The target is 3-demethylubiquinone-9 3-methyltransferase from Pseudosulfitobacter pseudonitzschiae.

Target sequence: MIRNKAAVFLWFDTEAEAAANFYAETFPDSHVDKVIRIREGVSDAPAGTAQLVEMTLLGLPYVLLNAGPDVQPNNAYSLQVYTEDQAETDRLWAAITGNGGEEIMCGWCKDRWGYRWQITPLILMDALSHPDPAASARAQAAMMQMRKIEISDIEAALRGATPT

Starting binder sequence: SLIGIFAGIAEQLNKPVPDFARLRELLRQLLGMFPDDEEKAFFALHGVVLSVYGRRDNYSREVLAEIFRTMKDAYREYLEVVRQ

In silico complex, binder last:
Amino acid sequence: MIRNKAAVFLWFDTEAEAAANFYAETFPDSHVDKVIRIREGVSDAPAGTAQLVEMTLLGLPYVLLNAGPDVQPNNAYSLQVYTEDQAETDRLWAAITGNGGEEIMCGWCKDRWGYRWQITPLILMDALSHPDPAASARAQAAMMQMRKIEISDIEAALRGATPT
Amino acid sequence: SLIGIFAGIAEQLNKPVPDFARLRELLRQLLGMFPDDEEKAFFALHGVVLSVYGRRDNYSREVLAEIFRTMKDAYREYLEVVRQ
Repeated sequence: MIRNKAAVFLWFDTEAEAAANFYAETFPDSHVDKVIRIREGVSDAPAGTAQLVEMTLLGLPYVLLNAGPDVQPNNAYSLQVYTEDQAETDRLWAAITGNGGEEIMCGWCKDRWGYRWQITPLILMDALSHPDPAASARAQAAMMQMRKIEISDIEAALRGATPT
Repeated sequence: SLIGIFAGIAEQLNKPVPDFARLRELLRQLLGMFPDDEEKAFFALHGVVLSVYGRRDNYSREVLAEIFRTMKDAYREYLEVVRQ
């Protein structure tokens, strides 16, 4: 029985359960709720293989569906995760990029399944909208030189240091 | 320069009502820094989106809508140029 008003659907080739377990281990307020598995004789996949996974991801309802490789994630959808410090930023970044994912830039990365994540320290959001236009501009330029966000470099940019 | 372009953009975004012609031109200049790198252009533009979002309560709904329309139009123009 569907209890929520809505859920986000994510498509995977074959690894929806592995992705769900990874997300549950990696992000706060995240856990697997239910795995619906293929019965013997229902499809070409082995019995017991996940058809889909219902999960809570960052406190929100998600359905992860094994739907084959033909539709791929892109930049049109991403989750922005607000972090409180460099240690949390480093941990999430390393978990995502170190598990078959990739760095992109400006705090964006892809996980192993191609879904985009913005790992965004709260201070970066304040810096990009800083009331001093010169400070905001330096923060923007510093971010353009980064993959993972380095809070100390954002702070230096705010103070007038040249981005590296 | 990139910092100079971002500063011009931030100056406009600090106004309750930006000069939209000026903002459009600054966005064209920003995106034009990346004629061979659509991905970098997207992330530069997304940095501006985050800046607008952080300032969202400073604008009327009508002004905010026009800021995003200006950004969308600049991005569409950029894509039309670089994909030819």

All structures and outcomes here are computational predictions, and none has been tested at the bench.

The first round makes the swap Phe43His in the binder's third helix, and the modelled interface improves. Histidine lies against the same target residues as phenylalanine did, Ile104, Met105, Cys106 and Trp108, while the binder's Glu39 comes into contact with Ile104. A smaller, more polar ring may fit this patch more comfortably. This design becomes the parent sequence.

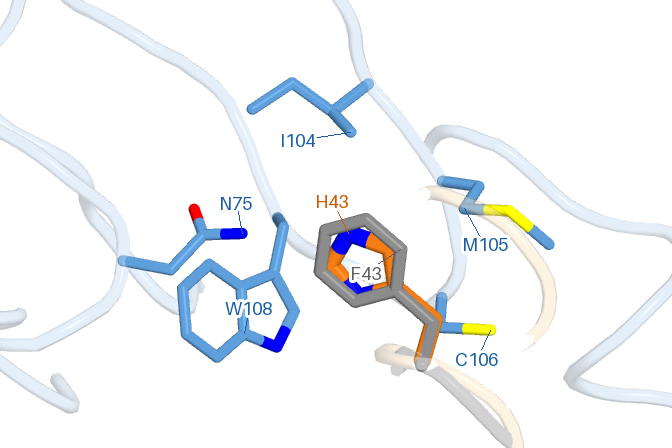
Phe43His beside the target's Ile104, Met105, Cys106 and Trp108, with the old side chain gray, the new one orange and target residues blue. Here and below, any dashes link polar atoms that lie close in one sampled model; the text goes by what most predictions agree on, which may be fewer bonds.

Leu50Met, further along that helix, is predicted to be tolerated, with no clear gain. The flexible methionine keeps leucine's hydrophobic contacts with the target's Met125 and Leu128 and also reaches Met143. The parent sequence stays as it is.

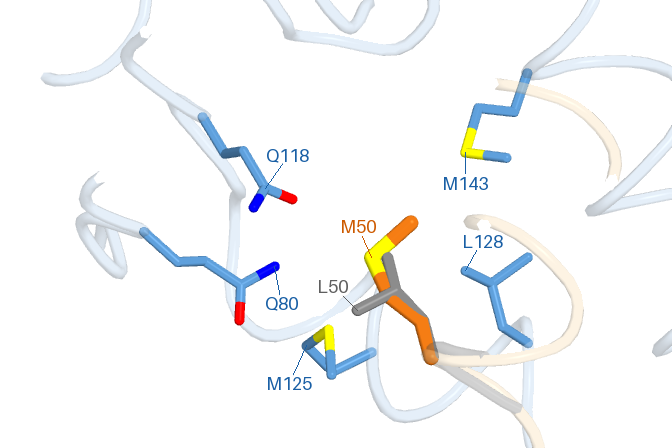
Leu50Met with the target's Met125, Leu128 and Met143.

Asn14Trp, in the first helix, leaves predicted binding about level and is set aside. Asparagine hydrogen-bonds to the backbone of the target's Pro131. Tryptophan keeps that bond, adds one to the His130 backbone and spreads over Ser129, Pro133 and Ser136. However, the binder's Arg55 loses Ser129 and His130, and its Glu11 loses Pro133, so gains and losses may cancel.

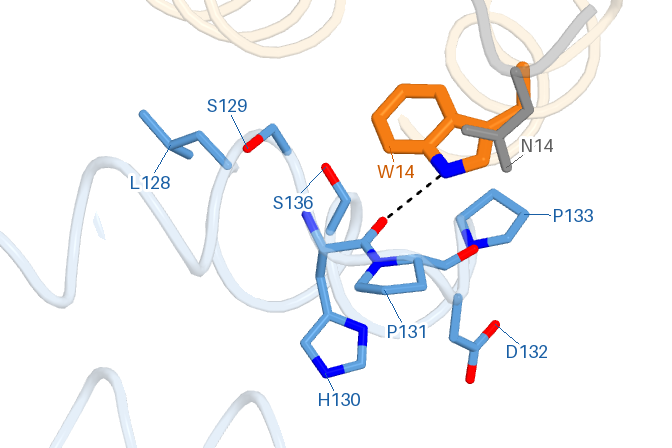
Asn14Trp with the target's Ser129, His130, Pro131, Pro133 and Ser136.

Tyr53Arg, in the third helix, is expected to enhance affinity. Tyrosine rests against the target's Met125, whereas arginine hydrogen-bonds to Gln80 and Tyr82 on the target's strands. Its long side chain, tipped with hydrogen-bond donors, seems well suited to reaching these polar groups. Arg53 joins His43 in the parent sequence.

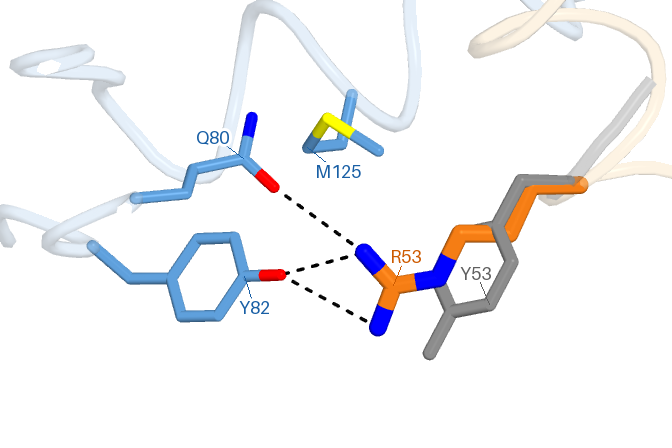
Tyr53Arg with the target's Gln80, Tyr82 and Met125.

With Phe6His + Phe42Met + His43Ser + Leu50Ile, the modelled interface deteriorates sharply, and the set is dropped. In the first helix, His6 keeps the target's Ala137 and Gln140 but loses Ala141 and Met144. Met42 gives up the target's Trp108, and Ser43 loses both Trp108 and Ile104, while Ile50 keeps leucine's partners. The binder's Arg53 also loses its bond to Gln80. Lost ring packing plausibly outweighs a new salt bridge from the binder's Glu39 to the target's Lys110, though no single swap can be blamed.

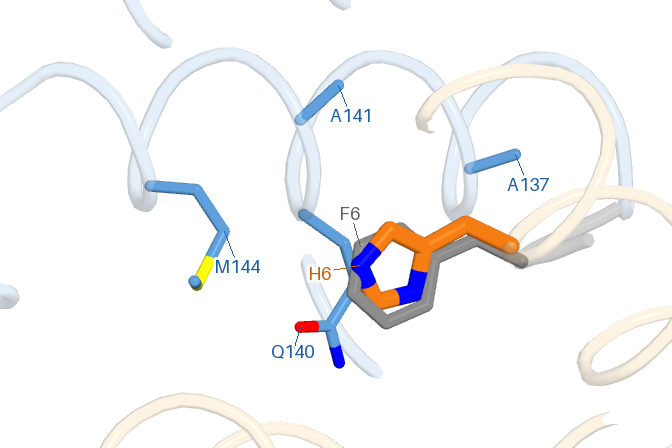
Phe6His with the target's Ala137, Gln140, Ala141 and Met144.

Ile3Glu, near the start of the first helix, makes little difference to predicted affinity. Isoleucine touches only the target's Ala141, and glutamate extends this to Ala137 and Arg138. An acid beside arginine is reasonable chemistry, but no salt bridge appears, and the parent sequence is unchanged.

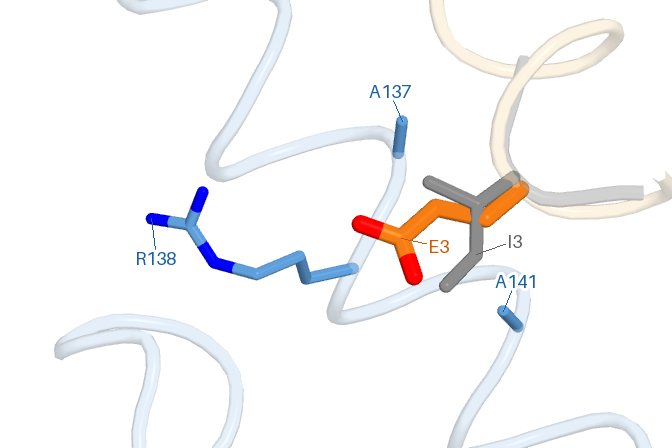
Ile3Glu with the target's Ala137, Arg138 and Ala141.

Ile3Gln + Phe6Gly + Glu39Asn + Arg55His is far less likely to bind, by the model, and is discarded. Gln3 still meets the target's Ala141, but Gly6 only grazes Ala137, Asn39 hardly reaches Ile104, and His55 lacks arginine's bond to the His130 backbone. The binder's Gly47 also loses its backbone bond to the target's Gln140. Glycine removes a large hydrophobic surface and tends to destabilize helices, making it a suspect, although its effect is not isolated.

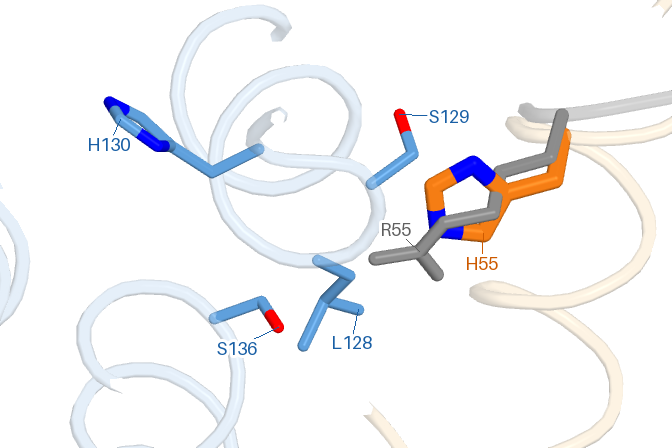
Arg55His with the target's Leu128, Ser129, His130 and Ser136.

The next round, Phe6Ser + Phe34Leu + Ala44Leu + Arg53Glu, is predicted to be severely damaging and is not kept. Ser6 retains only the target's Ala137, and Leu34, in a binder loop, slips away from Met144. Leu44 touches Met144 as alanine did, while Glu53 makes neither of arginine's bonds to Gln80 and Tyr82. Hydrophobic cover and hydrogen bonds disappear together, so either loss could contribute.

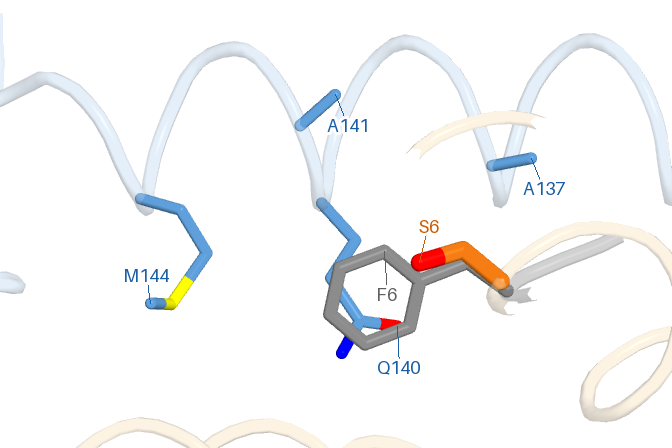
Phe6Ser with the target's Ala137, Gln140, Ala141 and Met144.

Arg55Glu, in the third helix, is predicted to weaken binding. Glutamate stays against the target's Ser129 but loses the hydrogen bond to the His130 backbone. A backbone carbonyl needs a donor, which arginine offers and a carboxylate does not, and that may explain the drop. The parent sequence keeps Arg55.

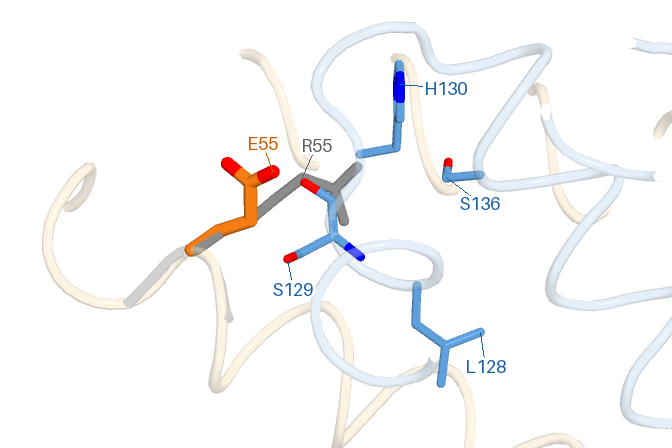
Arg55Glu with the target's Leu128, Ser129, His130 and Ser136.

His46Ser, in the middle of the same helix, is predicted to be neutral and is not adopted. Histidine leans on the target's Trp108 and hydrogen-bonds to Gln118, whereas serine just brushes Trp108. Those histidine contacts apparently contribute little overall.

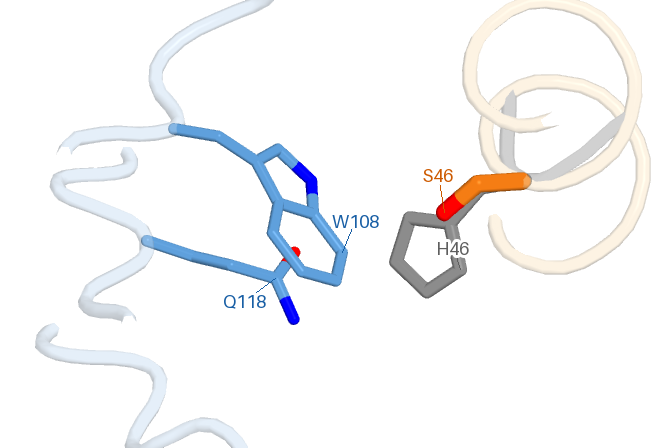
His46Ser with the target's Trp108 and Gln118.

Ser51Trp, also in the third helix, is expected to reduce affinity, so serine stays. Tryptophan preserves the bond to the backbone of the target's Leu128, lies against Leu128 and Ser129, and adds a bond to Ser136. Meanwhile, the binder's Arg55 shifts its backbone bond from the target's His130 to Ser129. The bulky ring may crowd this site, but the contacts alone give no clear cause.

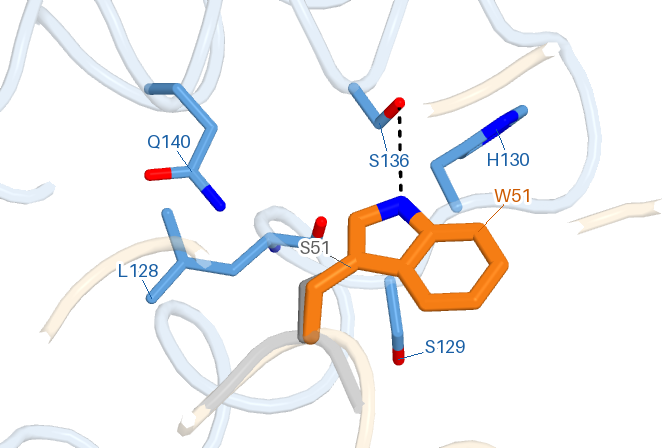
Ser51Trp with the target's Leu128, Ser129, His130 and Ser136.

For Ala7Arg, in the first helix, the modelled interface is about as good as before. Alanine skims the target's Pro133 and Ala137, while arginine reaches Ala134 without forming a hydrogen bond or salt bridge. The parent sequence is retained.

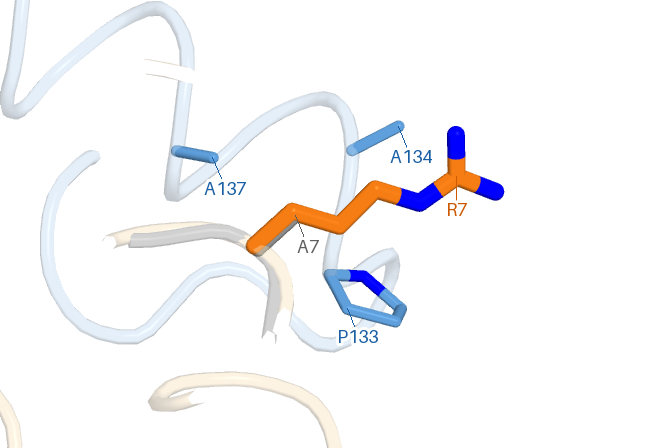
Ala7Arg with the target's Pro133, Ala134 and Ala137.

Ile3Glu + Ala7Arg + His46Ser + Leu50Met is predicted to be advantageous, although each swap was neutral alone. Glu3 spans the target's Ala137, Arg138 and Ala141, Arg7 meets Ala134, and Ser46 gives up the Gln118 bond. Met50 covers Met125 and Leu128, this time without Met143. Small benefits may add up, but the contacts do not show which matter. All four enter the parent sequence.

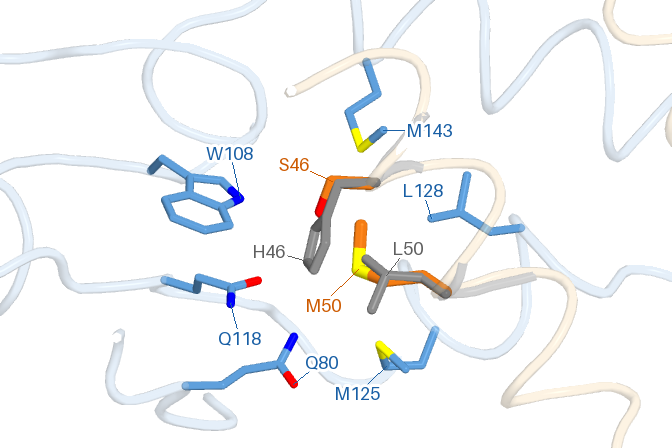
Leu50Met and His46Ser with the target's Trp108, Gln118, Met125, Leu128 and Met143.

Arg53Ile makes the design less likely to bind, by the model. Arginine bonds to the target's Gln80 and Tyr82 and touches Met125, whereas the shorter, nonpolar isoleucine makes no lasting contact. Together with the earlier tyrosine comparison, this suggests that the position needs both reach and hydrogen-bond donors. Arg53 remains.

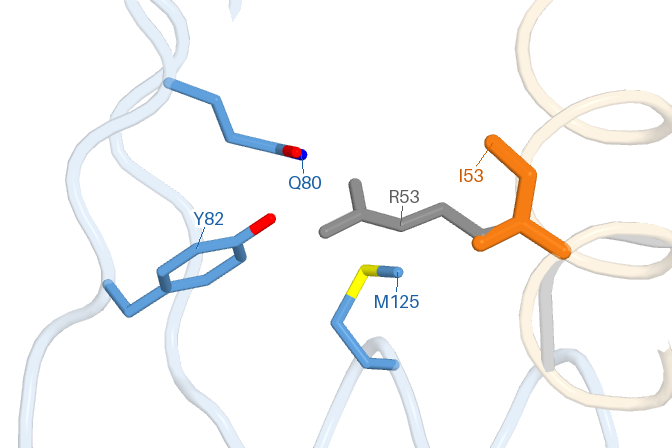
Arg53Ile with the target's Gln80, Tyr82 and Met125.

Arg7His leaves expected affinity essentially unchanged, and the parent sequence keeps arginine. Histidine touches the target's Pro133 and Ala137 as well as Ala134, yet the broader contact brings no evident benefit. With alanine, arginine and histidine faring alike in single swaps, this position looks permissive.

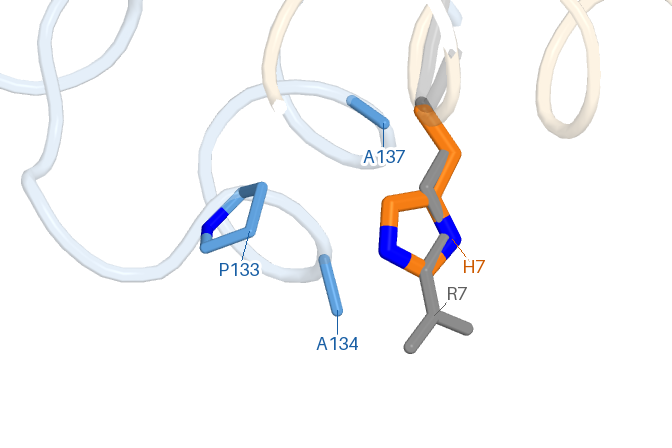
Arg7His with the target's Pro133, Ala134 and Ala137.

With Glu3Lys, the modelled interface deteriorates, and the swap is rejected. Lysine holds on to the target's Ala141 but loses Ala137 and Arg138. Since isoleucine had the same limited contact at no apparent cost, repulsion between lysine and Arg138 is a likelier explanation than the lost contacts.

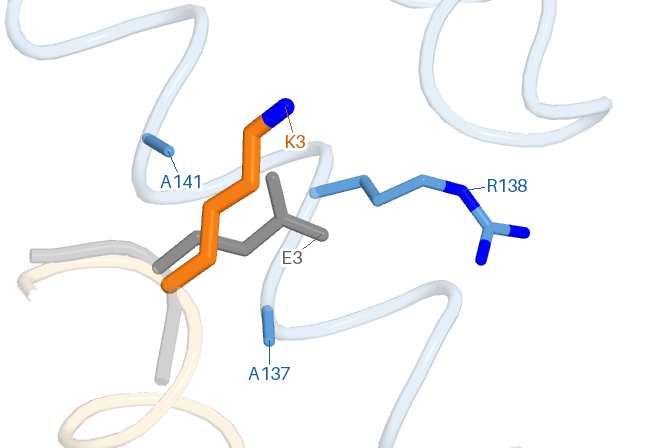
Glu3Lys with the target's Ala137, Arg138 and Ala141.

Ala44Leu, now tried alone in the third helix, is predicted to be damaging. Both side chains touch the target's Met144, but with leucine the binder's Glu3 loses Ala141 and its Glu39 loses Ile104. The extra bulk may wedge the surfaces apart. Alanine stays in the parent sequence.

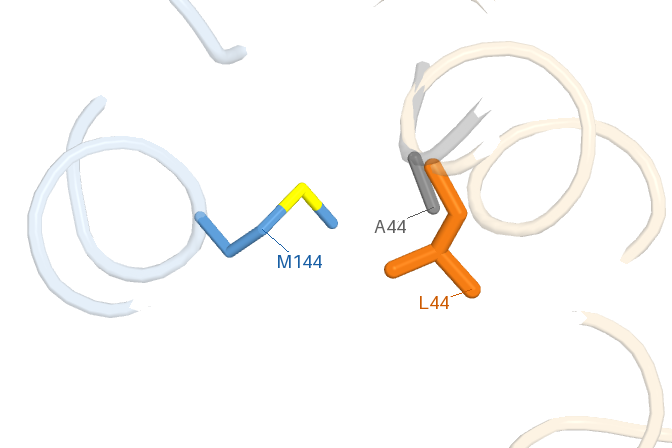
Ala44Leu with the target's Met144.

Glu3Leu + Gly47Ser + Ser51His + Gly54Ile is predicted to weaken binding greatly and is not carried forward. Leu3 keeps glutamate's partners, Ser47 adds a bond to the target's Gln140, His51 gains Ser129, and Ile54 meets Met125 and Ser129, where glycine scarcely made contact. Only the bond from the binder's Arg55 to the His130 backbone is lost. Enlarging three small residues along the third helix may overfill the interface, but their effects cannot be separated.

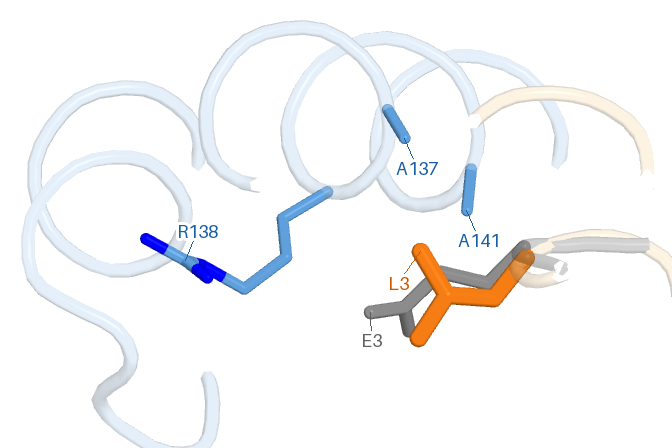
Glu3Leu with the target's Ala137, Arg138 and Ala141.

The best design overall carries Ile3Glu + Ala7Arg + Phe43His + His46Ser + Leu50Met + Tyr53Arg. By the model it is far more likely to bind than the starting design, and its interface is predicted with confidence.

Final binder sequence: SLEGIFRGIAEQLNKPVPDFARLRELLRQLLGMFPDDEEKAFHALSGVVMSVRGRRDNYSREVLAEIFRTMKDAYREYLEVVRQ

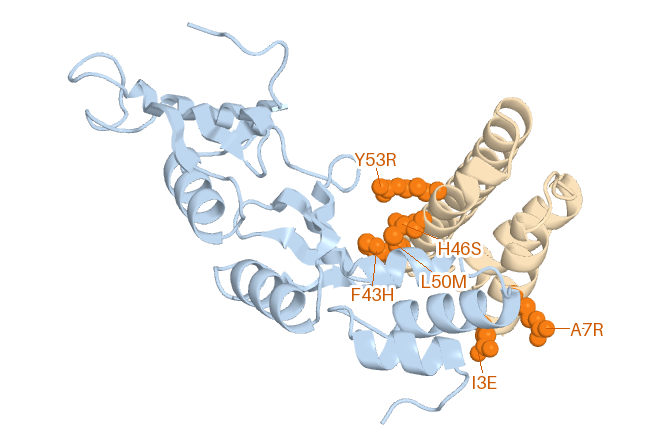
The final complex, with the target pale blue, the binder pale orange and side chains that differ from the start shown as orange spheres.

Against this target, the predictions favor a hydrophobic center flanked by hydrogen-bond donors. The binder's Leu2, Phe6, Phe34 and Ala44 gather around the target's Met144, and Phe6 also covers Ala137, Gln140 and Ala141. Every design lacking Phe6 fares much worse, though always with other swaps present. Binder position 50 takes leucine or methionine against Met125 and Leu128, while Phe42 and His43 cover Trp108, with histidine preferred to phenylalanine at 43. Arginine is favored at binder position 53, for the target's Gln80 and Tyr82, and at 55, for the backbone around His130. Binder positions 7, 14 and 46 appear more forgiving.

The predictions disfavor lysine at binder position 3 near the target's Arg138, isoleucine at 53, glutamate at 55, and bulky side chains at 44 and 51. Keeping glycine at 47 and 54 also looks prudent, though the evidence comes only from a combined swap.